Scientist: How does a nanobody grip a surface where aromatic rings, awkward to hydrate, lie among charged side chains that are costly to strip of water? That is the problem on this bacterial WbqC family protein.

The target is: MKKIAISQSNYIPWKGYFDLINSVDVFVLYDSAQYTKNDWRNRNLLMSKRGKQWLSIPVHHSTSLQIKQIQTADNIWWKKHWKTIEQLYCKAKFFELYRQPLCDLYHSLETEMSLSKINYKFILFVNKVLGIETEICFDDTFEHGSGQSEKLLAICQQLQATTYVSAPAAKSYLNESIFEEKNIHVSWFEYMSYPEYDQLGYQFEHTVSILDLLFNEGPRAKYYMMTFK

The starting nanobody is: QVQLQESGGGLVQPGGSLRLSCAASGSDFIIDSMGWYRQAPGKQREQVATINPFGMIKYADSVKGRFTISRDNAKNTVYLQMNSLKPEDTAVYYCNAEHTDYDDDTENSWGQGTQVTVSS

A model of the two together, with the target as the first chain:
């Protein structure tokens, strides 16, 4: 039995993204998909006393480019992001546990221009912190089918998947029948009923970066997620 | 500015069904959370159902099992399938979108509302 999920990379994604990763054996970053301006590829939300605040990597972009082709627009964005993170989370109970290793990761990205590789490095860091053992790979190492669902099916077949775990957003376009014809079960991931934690005393927000959970709960972060217990 | 266009309200008998839809339009905004709220005469507006861009859903207890929210991110459209309608579901239903432009704070936009009336 081998479970696969396929999703575009996101910058420091929310906890649900990592639950999807932890629910499968292989997670494929689908960065051959077309880049969409101003979504979660290059940005995510953090908490502040004024509510949710965007943290956005400056990129050179065009709607004709794939996510894997997107490059950062400058090499100093990491300093601004790190300074913002320190300002927002310096009083979080577990910020000091992650301060130095996360600062080192941000600094190391000064020479990395690829948005896709930046996202990959943060995903690997968070996986290590959470104890997630899922294999992460890129979609461009596989042959694609023609068609939206057929491309996903082809990847699943090459990985010898028995189950394709799909995020619920794909319900509007995924053709389940072609998976069933190939004896691949489609399983729909569900994000309902996350517990709340003390989020620096603010009115709670679920859809913020995983960093918010890590800084506030530290080693206990996994108990606020769906797939660890 | 984000503009919300609602449709699908109307009069229905108890036990009937309606499907609401709401399309968001505008330039240079990202739509985060979308959802439906309702307001009966003399009552405060209450949340009915919300869905984030990743598919996380929250329902009011009073509609669980009867209403289904869904979202098409490519069309910036949210749908509310309302089954097994009861007279207490009678209200004006408002679409809401939480959105940000590239440089600014998170804002909420509201539709004009669509009347749902459940009576025999």
């Amino acid at each position: 039995m081998k479970k696969i999920a396929i999703s575009q990379s996101n910058y420091i994604p929310w906890k649900g993204y990592f639950d999807l990763i932890n629910s499968v054996d292989v997670f494929v970053l689908y960065d051959s998909a077309q880049y969409t301006k101003n979504d979660w590829r290059n940005r995510n939300l953090l908490m502040s006393k004024r509510g949710k605040q965007w943290l956005s990597i400056p990129v050179h972009h065009s709607t004709s480019l794939q996510i894997k082709q997107i490059q950062t627009a400058d090499n100093i964005w990491w300093k601004k992001h790190w300074k913002t993170i320190e300002q927002l989370y310096c009083k979080a109970k577990f910020f000091e546990l992650y301060r130095q290793p996360l600062c080192d990761l941000y600094h190391s990205l000064e020479t990395e221009m690829s948005l896709s590789k930046i996202n990959y490095k943060f995903i690997l860091f968070v996986n290590k912190v959470l104890g997630i053992e899922t294999e992460i790979c890129f979609d461009d190492t596989f042959e694609h089918g023609s068609g939206q669902s057929e491309k996903l099916l082809a990847i699943c077949q090459q990985l010898q998947a028995t189950t394709y775990v799909s995020a619920p957003a794909a319900k509007s376009y995924l053709n389940e029948s072609i998976f069933e014809e190939k004896n691949i079960h489609v399983s729909w991931f569900e994000y309902m009923s996350y517990p709340e934690y003390d989020q620096l005393g603010y009115q709670f927000e679920h859809t913020v970066s995983i960093l918010d959970l890590l800084f506030n709960e530290g080693p206990r972060a996994k108990y606020y997620m769906m797939t660890f217990k | 500015q984000v503009q919300l266009q609602e449709s699908g309200g109307g009069l229905v008998q108890p036990g009937g069904s309606l499907r609401l839809s709401c399309a968001a339009s505008g330039s240079d905004f990202i739509i985060d959370s979308m959802g439906w709220y309702r307001q009966a005469p003399g009552k405060q507006r209450e949340q009915v159902a919300t869905i984030n861009p990743f598919g996380m859903i929250k329902y009011a207890d009073s509609v669980k099992g009867r209403f289904t929210i869904s979202r098409d991110n490519a069309k910036n459209t949210v749908y509310l399938q309302m089954n097994s309608l009861k007279p207490e579901d009678t209200a004006v239903y408002y679409c809401n979108a939480e959105h940000t432009d590239y440089d600014d704070d998170t804002e909420n936009s509201w539709g004009q509302g669509t009347q749902v009336t459940v009576s025999s």

Colleague: The effects I describe come from computed structures, and real binding may differ. Numbering runs sequentially along each chain, without an antibody scheme. Each step makes replacements in the binder's best design so far.

Scientist: Does Phe54→Leu, in CDR2, help or hurt?

Colleague: It hurts predicted binding badly. The binder's Phe54 packs against the target's Trp14, Trp40 and Thr207, and with leucine no reliable pose emerges. A smaller, branched side chain probably cannot replace a flat ring between tryptophans. Phenylalanine stays.

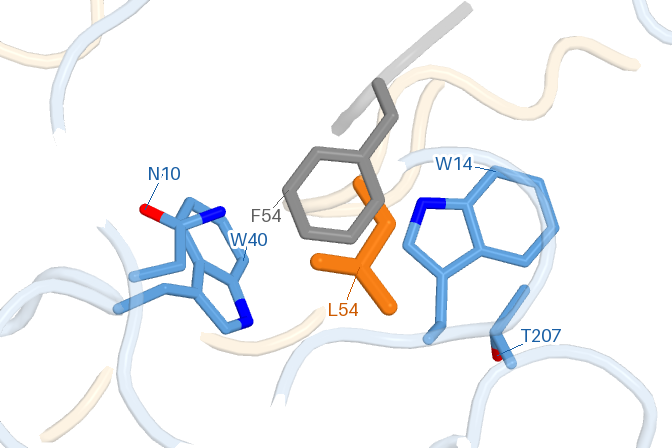
Phe54→Leu near the target's Trp14, Trp40 and Thr207, with the old side chain gray, the new one orange and target residues blue. The close-ups each come from a single predicted structure, whose polar contacts are dashed; a bond that most other predictions lack is treated as absent in the text.

Scientist: How does the Phe54→Tyr variant bind compared with the best design so far?

Colleague: Far more weakly, by prediction. The ring survives, yet the placement again becomes uncertain. Perhaps the added hydroxyl finds neither room nor a partner among the target's tryptophans. We keep phenylalanine.

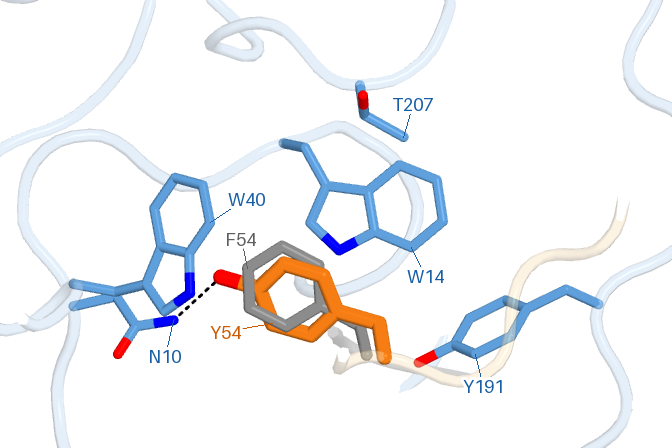
Phe54→Tyr with the target's Trp14, Trp40, Tyr191 and Thr207.

Scientist: What would you anticipate from Tyr102→Lys, in CDR3?

Colleague: A predicted improvement, so it is carried forward. Tyrosine only grazes the target's Asn38, Asn42, Arg43 and Ser56, and lysine merely brushes Arg43. Those contacts don't explain the gain.

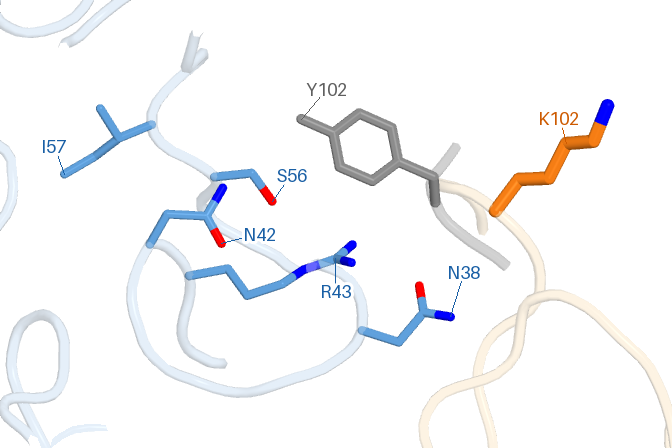
Tyr102→Lys beside the target's Asn38, Asn42, Arg43 and Ser56.

Scientist: Does Thr100→Ser/Lys102→Asp, both in CDR3, help or hurt?

Colleague: It helps in the model, and both are kept. Thr100 packs against and hydrogen-bonds to the target's Trp54; serine keeps the bond and adds one to Arg43. Asp102 goes beyond lysine's glancing contact, forming a salt bridge with the target's Lys37 and a hydrogen bond to Asn38. Better polar pairing may be the reason, but neither replacement can be credited alone.

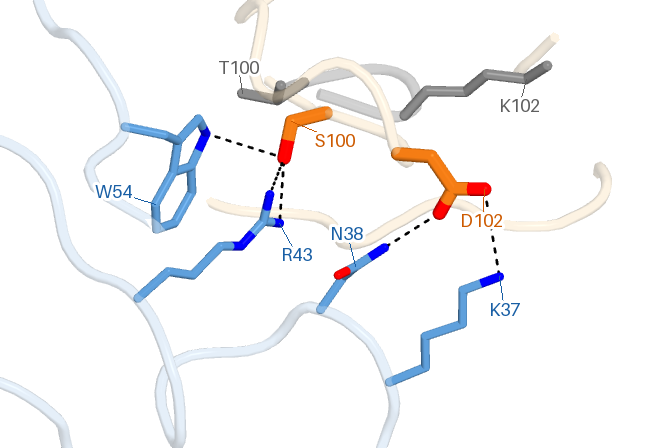
Thr100→Ser/Lys102→Asp with the target's Lys37, Asn38, Arg43 and Trp54.

Scientist: How does Pro53→Ser, in CDR2, compare?

Colleague: It is expected to bind more weakly, so proline stays for now. Proline rests against the target's Trp40, which serine hardly reaches here. The binder's Asn52 also loses its hydrogen bond to Thr207, and its Asp32 a salt bridge to Lys52. With these neighbors, proline's rigidity may help position the loop.

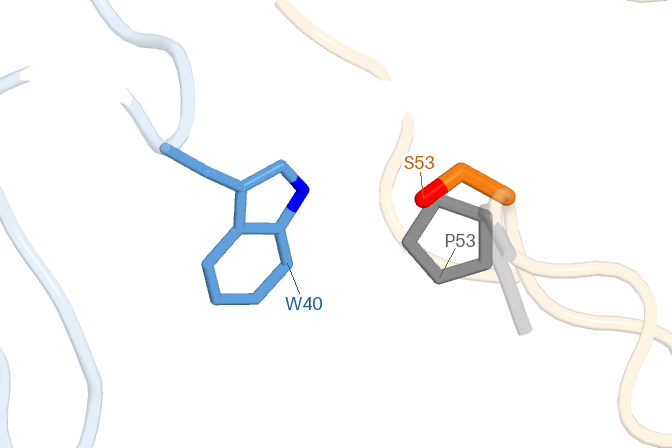
Pro53→Ser next to the target's Trp40.

Scientist: What would you expect from Ile31→Leu/Asp32→Glu in CDR1, together with Asp102→Gly?

Colleague: A large predicted decline, and none is retained. Leu31 packs on the target's Asp39 and Trp40, where isoleucine only skims Trp40. But Glu32 gives up aspartate's contacts with Trp40 and Lys52, Gly102 loses the links to Lys37 and Asn38, and the binder shifts. The new packing apparently cannot offset those losses, though the blame can't be divided.

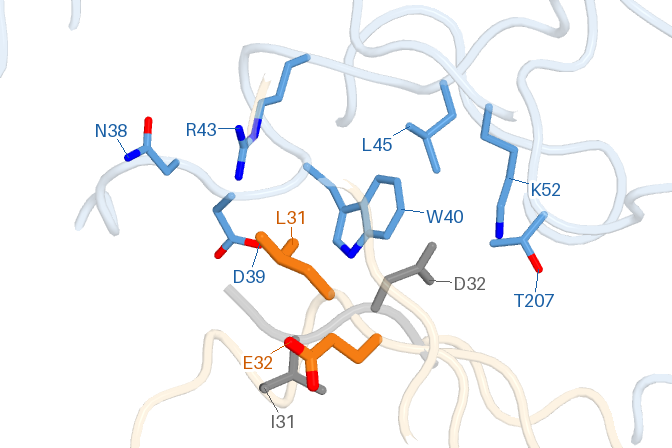
Ile31→Leu/Asp32→Glu near the target's Asp39, Trp40 and Lys52.

Scientist: Does Ile30→Leu/Pro53→Ser/Met56→Tyr, across CDR1 and CDR2, help or hurt?

Colleague: Neither, as modelled, so the design stays unchanged. Position 30 trades the target's Asn38 and Asp39 for Trp54 while keeping Trp40, and Ser53 now hydrogen-bonds to Trp40. Like methionine, Tyr56 packs against the target's Trp14, Tyr191, Tyr194 and His206, and it adds a hydrogen bond to Tyr194's backbone. However, the binder's Asn52 releases Thr207 and its Asp32 releases Lys52, so gains and losses may cancel.

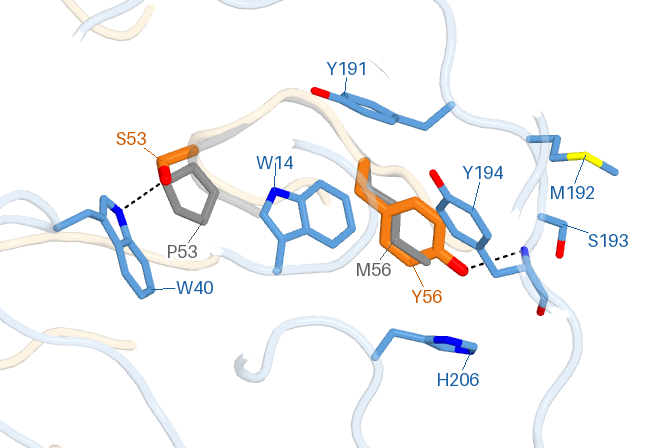
Met56→Tyr/Pro53→Ser with the target's Trp14, Trp40, Tyr191, Tyr194 and His206.

Scientist: How does Asp32→Ile compare with the best design so far?

Colleague: It is predicted to bind more tightly, and we keep it. Aspartate touches the target's Trp40 and pairs with Lys52. Isoleucine gives up that salt bridge and packs against Trp40, Leu45 and Trp54. Covering this greasy patch is probably worth more than a charge pair, which must pay for shedding water.

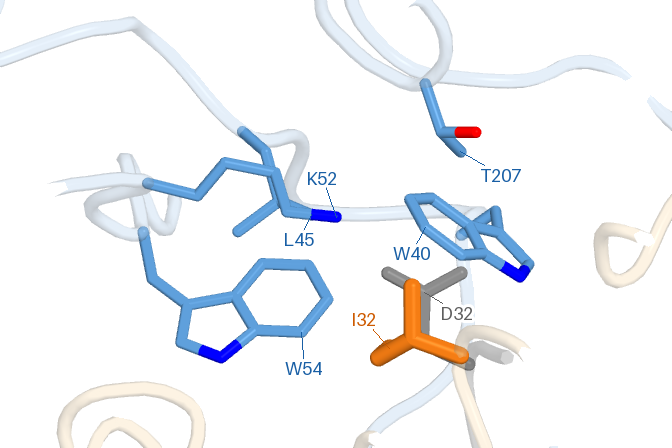
Asp32→Ile among the target's Trp40, Leu45, Lys52 and Trp54.

Scientist: What outcome would you anticipate for Phe54→Ile?

Colleague: A steep decline in predicted binding, so it is dropped. Phenylalanine's fit against the target's Trp14, Trp40 and Thr207 gives way to no dependable pose. Taken with leucine and tyrosine, this suggests that neither hydrophobicity nor a ring suffices; the exact shape seems to matter.

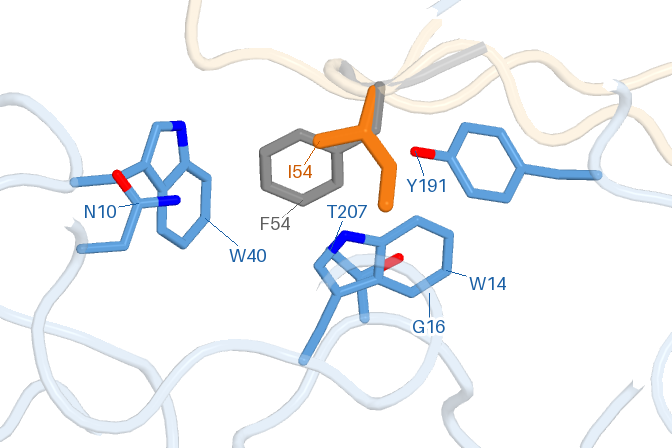
Phe54→Ile, overlaid on the earlier design's pose, with the target's Trp14, Trp40 and Thr207.

Scientist: Does Thr106→Pro, in CDR3, help or hurt?

Colleague: It hurts greatly in the prediction, so threonine stays. Proline packs against the target's Leu45, Lys52 and Trp54, which threonine only brushes, while the binder's Ile32 loses Trp54. The contacts hardly explain so large a drop. Proline may restrict the backbone in a way this loop tolerates poorly.

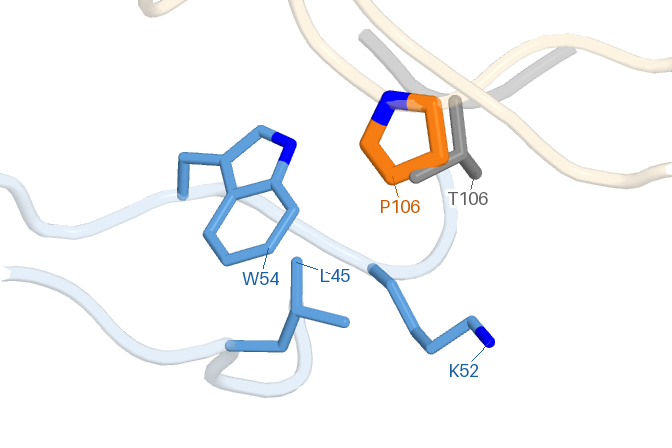
Thr106→Pro beside the target's Leu45, Lys52 and Trp54.

Scientist: How does the Ile30→Leu/Pro53→Ser/Met56→Leu variant compare?

Colleague: Its modelled binding is tighter, and all three are carried forward. Leu30 packs on the target's Asp39, Trp40 and Trp54, where isoleucine by now makes only light contact. Ser53 lies against Trp40, as proline does, and also hydrogen-bonds to it. Leu56 keeps methionine's aromatic partners. Elsewhere, the binder's Asp104 gains a salt bridge with Arg43, though its Asp102 loses hydrogen bonds.

Scientist: Why does this differ from the earlier steps with Ser53?

Colleague: Serine bonds to the target's Trp40 in both variants with Leu30, so its value may depend on its neighbors. Compared with the Tyr56 variant, the binder also carries Ile32, so Leu56 cannot claim the gain.

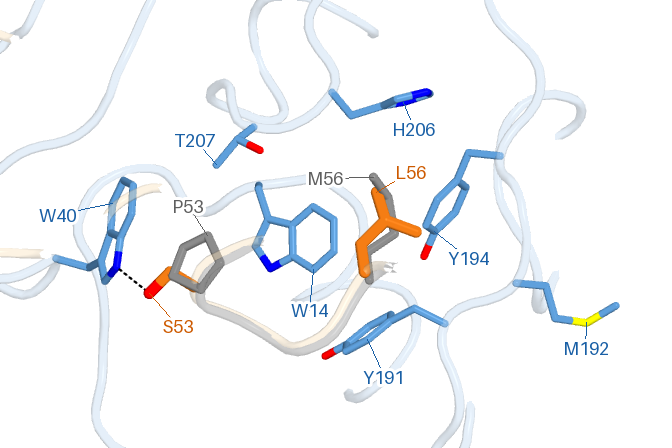
Met56→Leu/Pro53→Ser with the target's Trp14, Trp40, Tyr191, Tyr194 and His206.

Scientist: What would you anticipate from Ile32→Trp/Ser100→Gln?

Colleague: A large decline in the model, and both are discarded. Ile32 sits against the target's Leu45, Trp54 and Thr207, whereas tryptophan finds no stable contact. Glutamine loses serine's hydrogen bonds to Arg43 and Trp54. The binder moves, bringing its Glu98 near the target's like-charged Glu205. Either larger side chain could be crowding the interface.

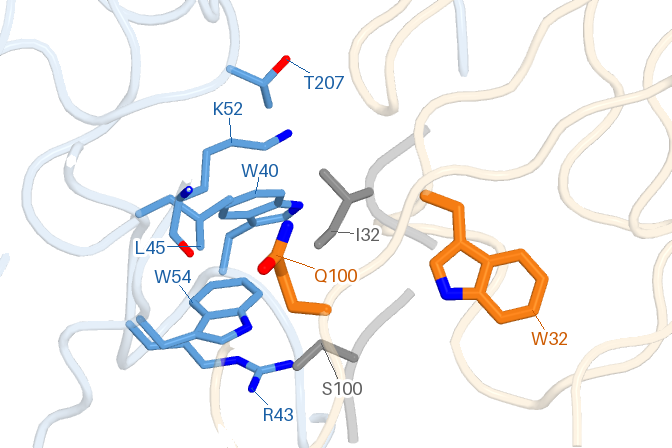
Ile32→Trp/Ser100→Gln with the target's Arg43, Leu45, Trp54 and Thr207.

Scientist: Does Asp28→Ser/Leu30→Glu/Ile32→Leu, all in CDR1, help or hurt?

Colleague: It hurts predicted binding severely, so none stays. Asp28 rests against the target's Lys37, and Leu30 and Ile32 cover its tryptophan patch; the variant has no convincing pose. Glutamate beside the target's Asp39 and Trp40 is a plausible culprit, but this step cannot single it out.

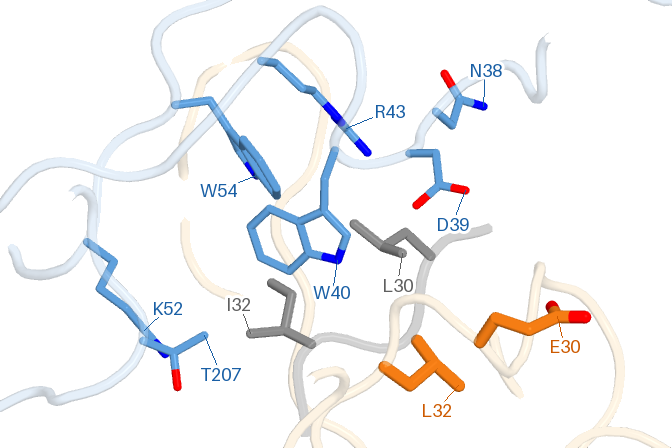
Leu30→Glu/Ile32→Leu, overlaid on the earlier design's pose, with the target's Asp39, Trp40 and Trp54.

Scientist: How does Ser53→Ala/Asp105→Glu/Thr106→Ile compare?

Colleague: It is expected to bind about equally well, and is not adopted. Ala53 keeps the packing on the target's Trp40 without the hydrogen bond. Either acid at 105 only grazes Trp54. Ile106 swaps threonine's bond to Trp54 for packing on Lys52 and Trp54, and the binder's Ser100 lets go of Arg43. Added packing may balance the lost bonds.

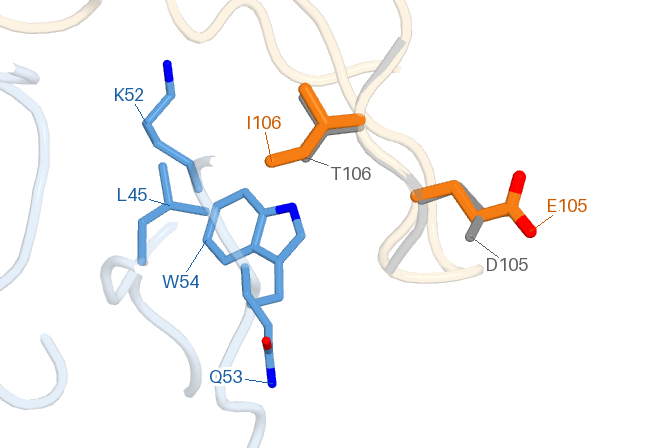
Thr106→Ile/Asp105→Glu near the target's Leu45, Lys52 and Trp54.

Scientist: Which design is best overall?

Colleague: The one with Ile30→Leu/Asp32→Ile/Pro53→Ser/Met56→Leu/Thr100→Ser/Tyr102→Asp. It is predicted to bind far better than the start, with a confidently modelled interface.

Its sequence is: QVQLQESGGGLVQPGGSLRLSCAASGSDFLIISMGWYRQAPGKQREQVATINSFGLIKYADSVKGRFTISRDNAKNTVYLQMNSLKPEDTAVYYCNAEHSDDDDDTENSWGQGTQVTVSS

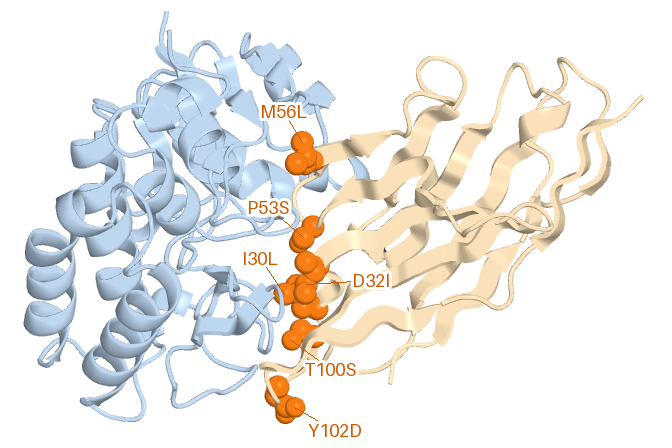
The final complex, with the target pale blue, the binder pale orange and side chains that differ from the start as orange spheres.

Scientist: So what does this target want from a binder?

Colleague: The predictions favor a closely fitted hydrophobic core. The binder's Phe54 belongs against the target's Trp14 and Trp40. Medium aliphatic side chains, Leu30 and Ile32, cover the target's Trp40, Leu45 and Trp54, while Leu56 meets Tyr191, Tyr194 and His206. A small residue suits position 53, given suitable neighbors.

Around that core, they favor short polar groups and acids facing positive charges. The binder's Asn52 bonds to the target's Thr207, and its Ser100 and Thr106 to Trp54. Its Glu98 pairs with the target's Lys52, and its Asp104 with Arg43.

They argue against leucine, isoleucine or tyrosine at 54, proline at 106, and an acid at 32 in place of isoleucine. More tentatively, since these come in combinations, they disfavor charge at 30, extra bulk at 32 or 100, and glycine at 102.